Substitutions in a nanobody directed at an archaeal K Homology domain-containing protein

The starting design is a 119-residue nanobody (VHH) with no well-defined position on its target, an archaeal K Homology domain-containing protein. All structures and outcomes here are computed, and none is measured.

Target sequence: MRCLGGLQVEGSKSYVKIPGDRIGALVGPNGTVKAVIERKLSVDLNVNSEDGTVQITLPPMSEDPTVLFRAKEIVTAIGRGFAPEHAFRLLNDEEIVFEVVDLREIVGRSPSDLKRLKGRVIGKEGKTRRIVEELSEANISVYGHTISIIGYPDQAAIAREAVSMLIGGSLHGTVYRFLHKKRRELKKQRLQLWEPTYRS

Starting nanobody: QVQLVESGGGLVQAGGSLRLSCAASGSISSEYIMGWYRQAPGKQRELVAAITSDGVLSYADSVKGRFTISRDNAKNTVYLQMNSLKPGDTAVYYCNLYQWANLRSLDYWGQGTQVTVSS

This is the structural model for those sequences.
Amino acid sequence: MRCLGGLQVEGSKSYVKIPGDRIGALVGPNGTVKAVIERKLSVDLNVNSEDGTVQITLPPMSEDPTVLFRAKEIVTAIGRGFAPEHAFRLLNDEEIVFEVVDLREIVGRSPSDLKRLKGRVIGKEGKTRRIVEELSEANISVYGHTISIIGYPDQAAIAREAVSMLIGGSLHGTVYRFLHKKRRELKKQRLQLWEPTYRS
Amino acid sequence: QVQLVESGGGLVQAGGSLRLSCAASGSISSEYIMGWYRQAPGKQRELVAAITSDGVLSYADSVKGRFTISRDNAKNTVYLQMNSLKPGDTAVYYCNLYQWANLRSLDYWGQGTQVTVSS
């Protein structure tokens, strides 16, 4: 931190590196995606198109430093393959969470094991991923060595467990039954919250 | 895996002072925000003060000039010095650590410590 003439002139900076082929999605047509993020969170994004480094700067007058990490989450989500409109759930609702499963931590860097695990999560013609998204109501992205999840905490937890079962070798039918059961349990819990406590 | 241990709360008369501390232990990232939130009965939890890992400070308007957040990097501990306390400062104060690790943000909360300011 540096002072000039007794005034503080620097804010917090943080860095996120994204794959080069995702820079276009982050910037968007005529810079519109980047501009929306900058405006809504009151941060500056500086994108290095040569190496995919994104510098996020929180101005020194910021009232809420946690927006720095929220911006990192949104940039990372786009970098992990989410379309901007899905990543913008993080921008528009503070309760939405972002989770990442790094497949290299599970099977190392084996290309055949990575391909196998990604294939189990995606399924034939993407059917498994769509079913997990539909029943959990979370968004899922399979990109590179990661599986990423966006949703409300209970939705993301259900999707994460389904993904964990798939990469652990569970039969797809077992995973789908789990998802249907969890959907029913959430509906029952919400119904119980609406009933007066004095009723049986 | 991060654990937060809060201390320093209690009962104090208006105009008095208290010093809260929060020690963090476990797997702490080099990139984090630590701070204090408070929640009074019937109200939403609100940010009181925060400090980033690179030393940038933030305060709620209601506590500026009265509260000071500081950090001991060697111990991963933050302190909240609360001066000129008012009955409106009565709340449960929660330590928060919000860190960036493994391509995501992770947040951790203390159990809370009661601060009561009597007239």

Numbering is sequential along each chain and follows no antibody scheme. Each round modifies the parent, the best design so far, within its binding loops, CDR1 to CDR3.

Round 1 examines Tyr32Arg/Asp54Glu/Arg104Lys/Ser105Asp, and the prediction is reduced binding. The substitutions span all three loops, adding opposite charges at binder positions 32 and 105 while conserving those at 54 and 104. Neither design can be placed reliably on the target, so contacts cannot explain the decline. The starting design remains the parent.

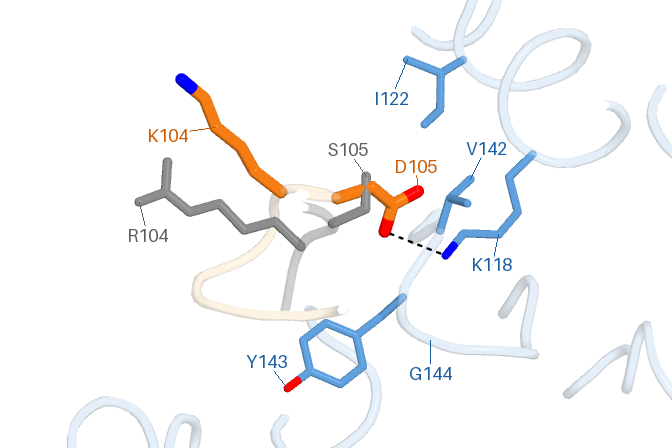
Ser105Asp and Arg104Lys near target Lys118, Ile122 and Tyr143, with the old binder laid onto the new pose, old side chains gray, new ones orange and target residues blue. These views use one predicted model apiece and draw its polar contacts as dashes; some don't hold up in repeat predictions, and the text doesn't count them.

In round 2, variant Ser58Arg/Gln99Glu/Arg104Gly/Ser105His is predicted to be affinity-lowering. CDR2 gains a positive charge, while CDR3 loses one and acquires a carboxylate. The binder's placement stays uncertain, leaving no structural explanation, and the variant is set aside.

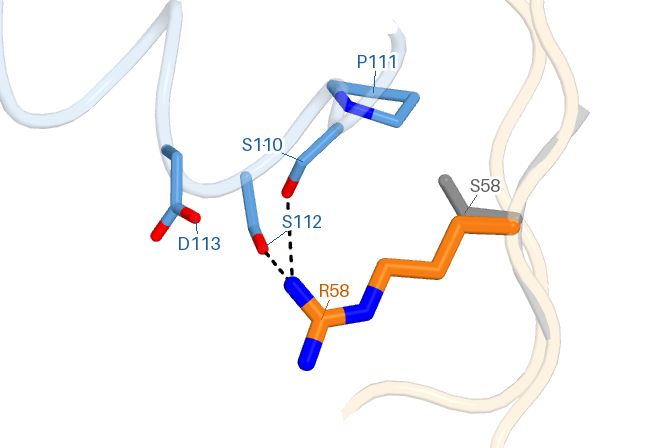
Ser58Arg near target Ser110, Pro111, Ser112 and Asp113, with the old binder laid onto the new pose.

For round 3, calculations indicate that Ala50Leu/Val56Arg/Leu103Met favors complex formation. A defined pose emerges. In CDR2, Arg56 lies against target Leu58 and Pro60 and hydrogen-bonds to target Ser12 and the backbone of Pro59 and Ser62, while Leu50 rests on target Pro65. In CDR3, Met103 meets target Val100. Unlike valine, arginine has the reach and hydrogen-bond donors to engage a loop's exposed carbonyls, which plausibly anchors the pose, although no substitution is tested alone. This variant becomes the parent.

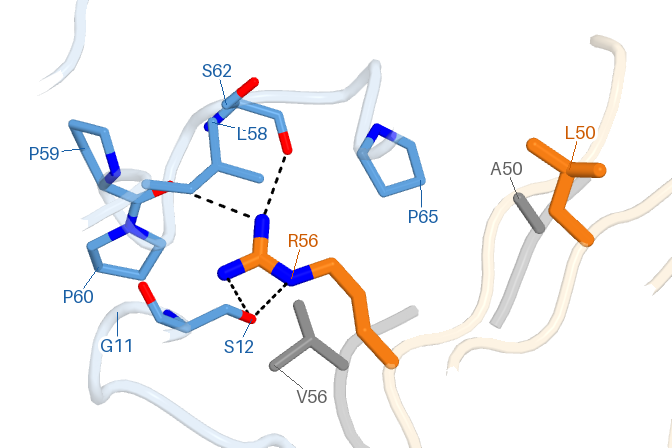
Val56Arg and Ala50Leu with target Ser12, Leu58, Pro59, Pro60, Ser62 and Pro65.

With Leu50Ile/Asp54Thr in round 4, the binder is expected to bind the target about as before. Ile50 covers target Pro65 as leucine does. Thr54 gives up the hydrogen bond from Asp54 to target Ser12, suggesting that this bond is dispensable here. The parent is kept.

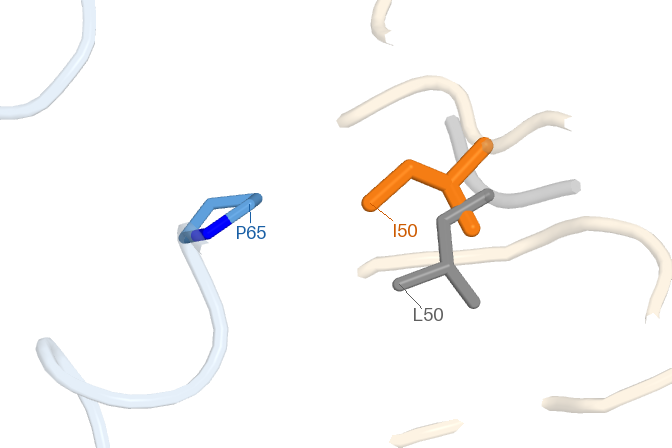
Leu50Ile beside target Pro65.

After Arg56Val/Met103Gly in round 5, the modelled binder likely binds far more loosely. Valine cannot reproduce the arginine's hydrogen bonds to the target loop, glycine has no side chain to offer target Val100, and the pose becomes uncertain again. Binder Leu50 is still present, so it appears insufficient to hold the complex without this pair. Both substitutions are discarded.

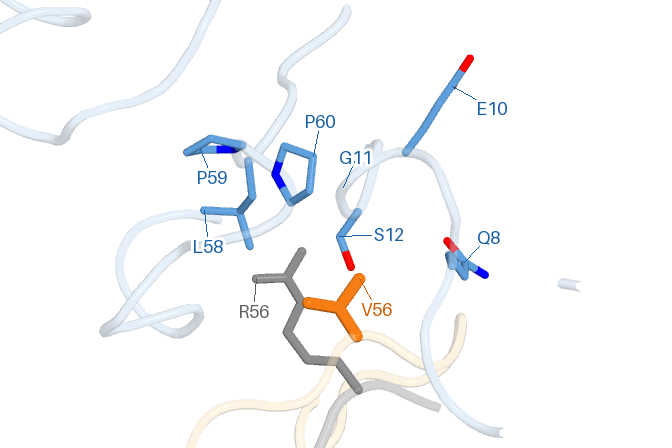
Arg56Val with target Ser12, Leu58, Pro59 and Pro60.

Round 6 examines Tyr98Leu/Ser105Thr, and the prediction is greatly enhanced binding. Both CDR3 positions keep their partners: residue 98 sits against target Thr66 and Phe69, and residue 105 hydrogen-bonds to target Glu73. The contacts therefore do not explain the gain. Leucine may fit this helical surface more comfortably than the larger tyrosine, and threonine may restrain the loop while retaining a hydroxyl. Both are carried forward.

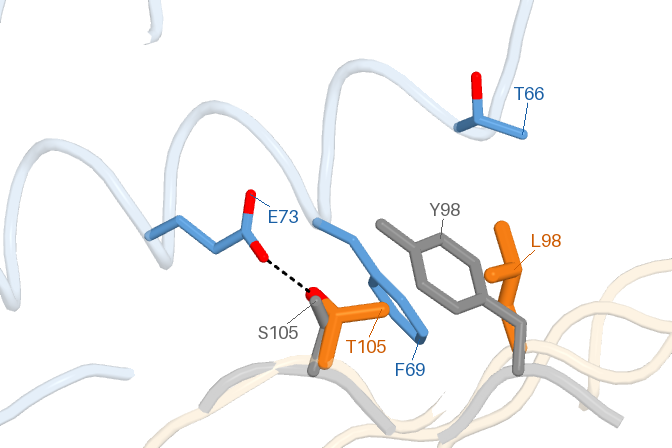
Tyr98Leu and Ser105Thr with target Thr66, Phe69 and Glu73.

In round 7, variant Leu50Ala/Thr52Val/Ala101Val/Asp107Gln is computed to be affinity-enhancing. Ala50 only grazes target Pro65, but Val52 keeps threonine's contact with that ring and replaces a hydroxyl with a methyl, perhaps a better match for a nonpolar surface. Binder positions 101 and 107 make no persistent contact before or after. Elsewhere in CDR3, Met103 gains packing against target Thr76 and Thr146, and Thr105 against target Phe69, which suggests an indirect adjustment of the loop. All four substitutions enter the parent.

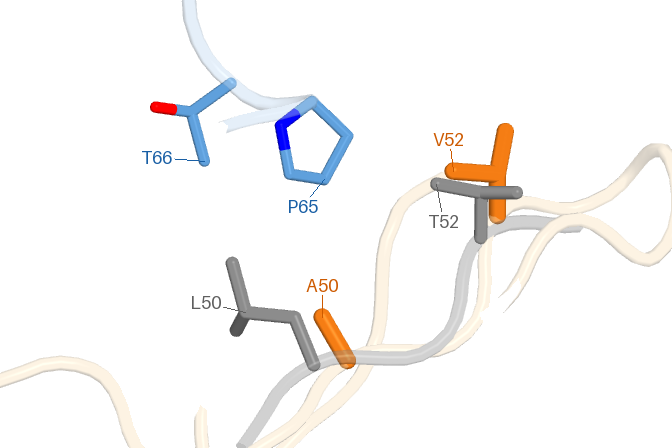
Thr52Val and Leu50Ala with target Pro65 and Thr66.

For round 8, calculations indicate that Glu31Asp/Arg56Val/Leu98Tyr/Asn102Gly disfavors complex formation. In CDR1, the shorter Asp31 retains the salt bridge to target Lys72 but loses glutamate's hydrogen bond to target Ser14 and its contact with Phe69. Val56 releases the target loop, and Gly102 loses a hydrogen bond to target Glu105. Tyr98 touches the same residues as leucine. New contacts elsewhere, including binder Met103 with target Arg80, apparently fail to compensate, and the parent stands.

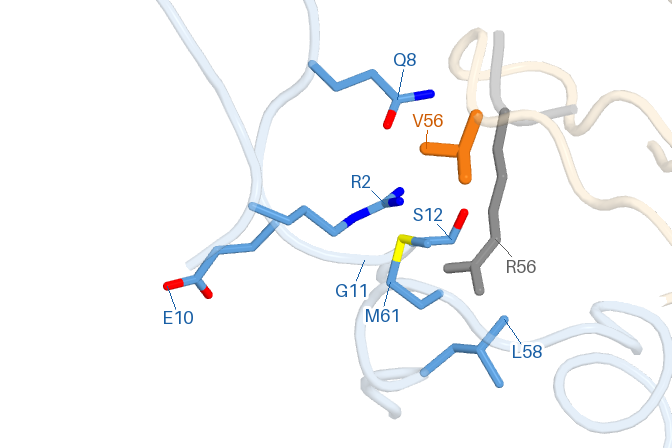
Arg56Val with target Arg2, Glu10, Ser12 and Leu58.

With Glu31Asp/Ile33Met/Leu57Thr/Leu98Pro in round 9, the binder is predicted to bind much less readily. Asp31 again keeps only its salt bridge. Met33 preserves isoleucine's contacts with target Pro65, Thr66 and Phe69, and position 57 remains without a steady partner. Pro98 touches target Phe69 but loses Thr66. The pose shifts, separating binder Val52 from target Pro65 and binder Arg56 from target Leu58. Proline may distort the base of CDR3, though its share is unresolved. The parent is unchanged.

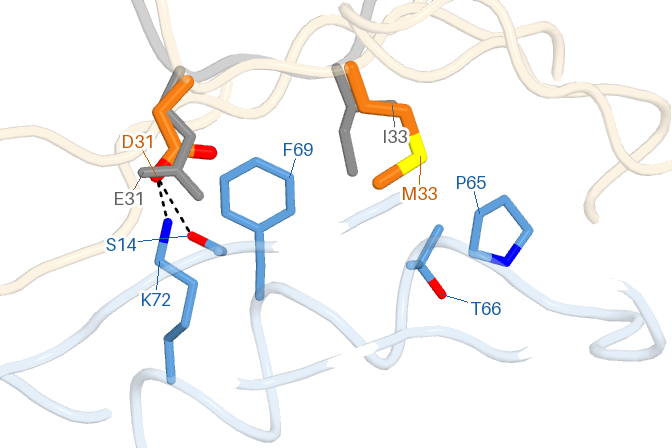
Glu31Asp and Ile33Met with target Ser14, Pro65, Thr66, Phe69 and Lys72.

After Tyr32Val/Ile33Pro/Tyr59Thr/Arg104Ser in round 10, far looser binding is expected. The binder adopts a different pose, in which Pro33 merely brushes target Ile106 and the packing of Ile33 against target Pro65, Thr66 and Phe69 is gone. Binder positions 32 and 104 lose marginal contacts, and 59 has no stable contact in either design. Losing isoleucine, or constraining CDR1 with proline, is a plausible cause. The variant is dropped.

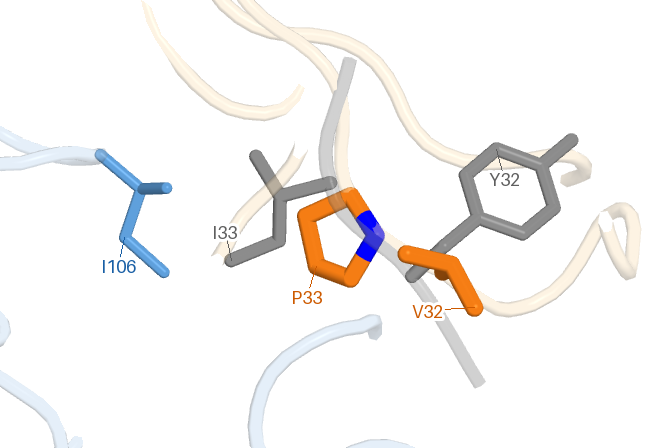
Ile33Pro and Tyr32Val near target Ile106, with the old binder laid onto the new pose.

Round 11 examines Asp54Glu/Gly55Tyr/Ser58Gly, and the prediction is reduced binding. In the parent, Ser58 hydrogen-bonds to the backbone of target Glu63 and rests on Pro65, whereas glycine only skims this region. Glu54 loses the bond to target Ser12, and Tyr55 adds just a glancing contact with target Pro60. Despite some new packing nearby, binder Arg56 loses backbone bonds to target Pro59 and Pro60, and binder Ile33 leaves Pro65. CDR2 seems less well seated, and the parent is retained.

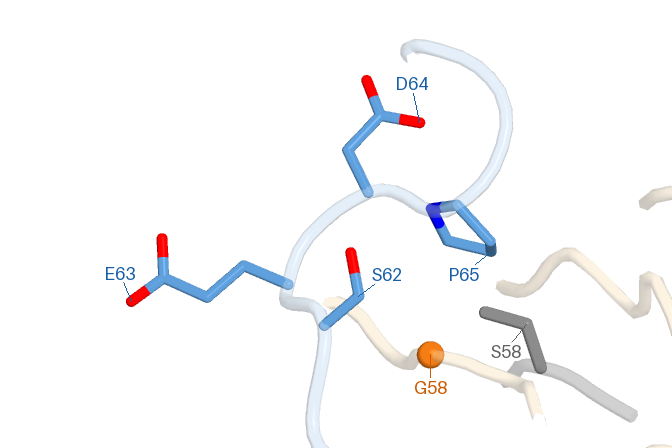
Ser58Gly with target Ser62, Glu63, Asp64 and Pro65.

In round 12, variant Glu31Phe/Asn102Arg/Met103Ser is predicted to be strongly affinity-lowering. No reliable pose remains. Phe31 cannot form the salt bridge to target Lys72, Arg102 replaces the partner of target Glu105, and Ser103 is probably too small to span target Thr76, Val100 and Thr146 as methionine does. These effects cannot be separated, and none of the substitutions is kept.

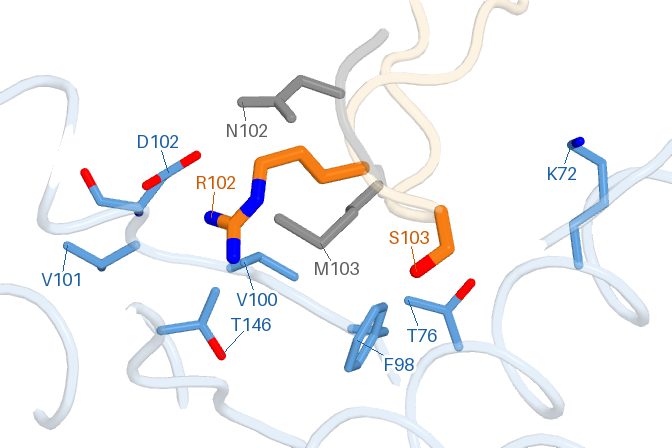
Met103Ser and Asn102Arg near target Thr76, Val100 and Thr146, with the variant laid onto the parent's pose.

For round 13, calculations indicate that Asp54Leu/Ser58Pro strongly disfavors complex formation. Leu54 loses the bond to target Ser12. Pro58 still meets target Pro65 but no longer bonds to the Glu63 backbone, and binder Arg56 loses its backbone bond to target Leu58. Since round 4 tolerates losing the Ser12 bond, likelier causes are proline's rigidity and lack of a donor, or a poorly accommodated leucine. The parent stays.

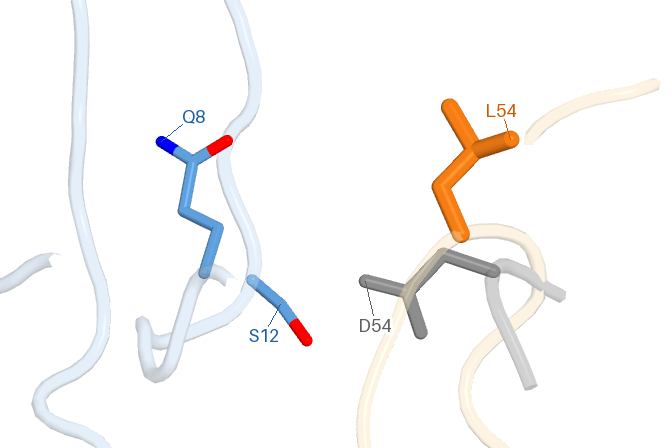
Asp54Leu with target Gln8 and Ser12.

With Tyr32Phe/Asp54Pro/Trp100Asn in round 14, the binder is expected to bind far less readily. The broad ring of Trp100 lies across target Phe69, Lys72 and Glu73, whereas asparagine reaches only Phe69. Phe32 grazes that residue as tyrosine does, Pro54 loses the bond to target Ser12, and binder Met103 trades target Thr146 for Arg80. Reduced coverage of the helix is a reasonable explanation, although proline may also strain CDR2. The variant is not adopted.

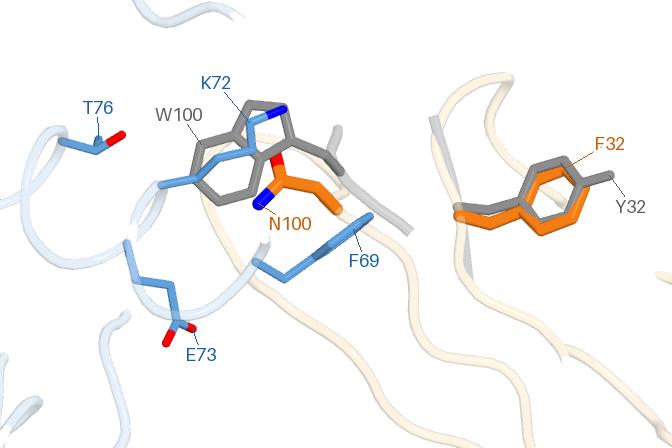
Trp100Asn and Tyr32Phe with target Phe69, Lys72, Glu73 and Thr76.

After Leu57Phe/Ser58Lys in round 15, the modelled binder likely binds much more loosely. Neither residue at position 57 engages the target steadily. Lys58 keeps contact with target Pro65 but loses the Glu63 backbone bond, while binder Arg56 lets go of target Leu58 and the Ser62 backbone. As in rounds 11 and 13, replacing Ser58 coincides with disruption around Arg56, suggesting that the two work together. The parent is retained.

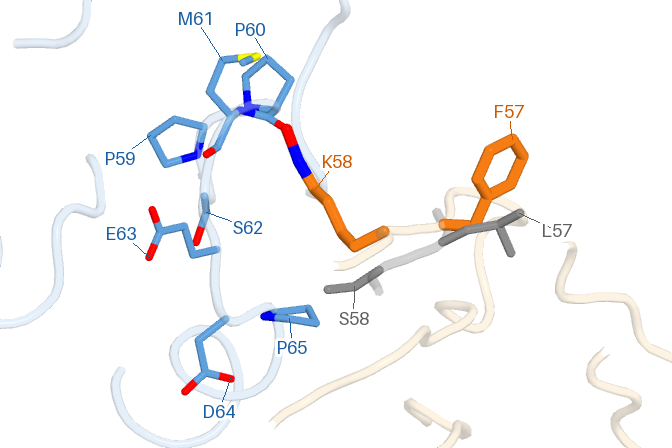
Ser58Lys and Leu57Phe beside the target segment from Pro59 to Pro65.

The best design overall comes from round 7 and carries Thr52Val/Val56Arg/Tyr98Leu/Ala101Val/Leu103Met/Ser105Thr/Asp107Gln, with position 50 back to alanine. Its interface is modelled with confidence, and its predicted binding is far better than that of the starting design.

Final nanobody: QVQLVESGGGLVQAGGSLRLSCAASGSISSEYIMGWYRQAPGKQRELVAAIVSDGRLSYADSVKGRFTISRDNAKNTVYLQMNSLKPGDTAVYYCNLLQWVNMRTLQYWGQGTQVTVSS

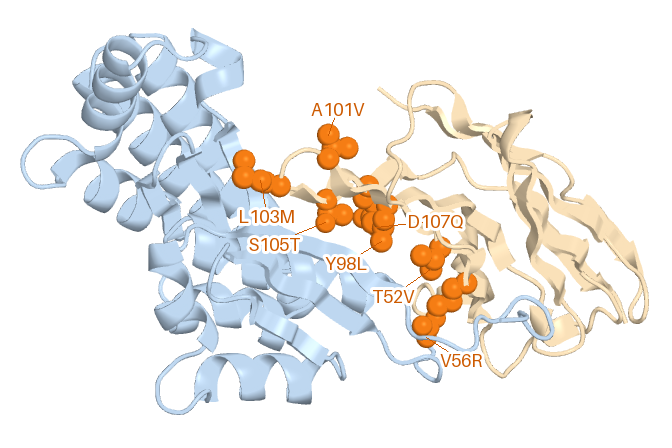
The whole final complex, with the target pale blue, the binder pale orange and side chains that differ from the start as orange spheres.

The predictions favor a binder that covers the target helix around Pro65, Thr66 and Phe69 with nonpolar side chains: aliphatic residues at binder positions 33, 52 and 98, and a large aromatic at 100. A long, flexible Met103 extends this surface to target Thr76, Val100 and Thr146. The target loop preceding the helix is best served by hydrogen bonds to its backbone, from a far-reaching Arg56 and a small, hydroxyl-bearing Ser58. Binder Glu31, Asn102 and Thr105 supply polar partners for target Lys72, Glu105 and Glu73, respectively.

Binder position 50 accepts several aliphatic residues, and 54 tolerates threonine. The predictions disfavor variants that shorten binder residues 31, 56, 100 or 103, replace Ser58, or put proline at 33, 54, 58 or 98. Because every round combines substitutions, these preferences are inferred from groups of changes and are best supported where a pattern recurs.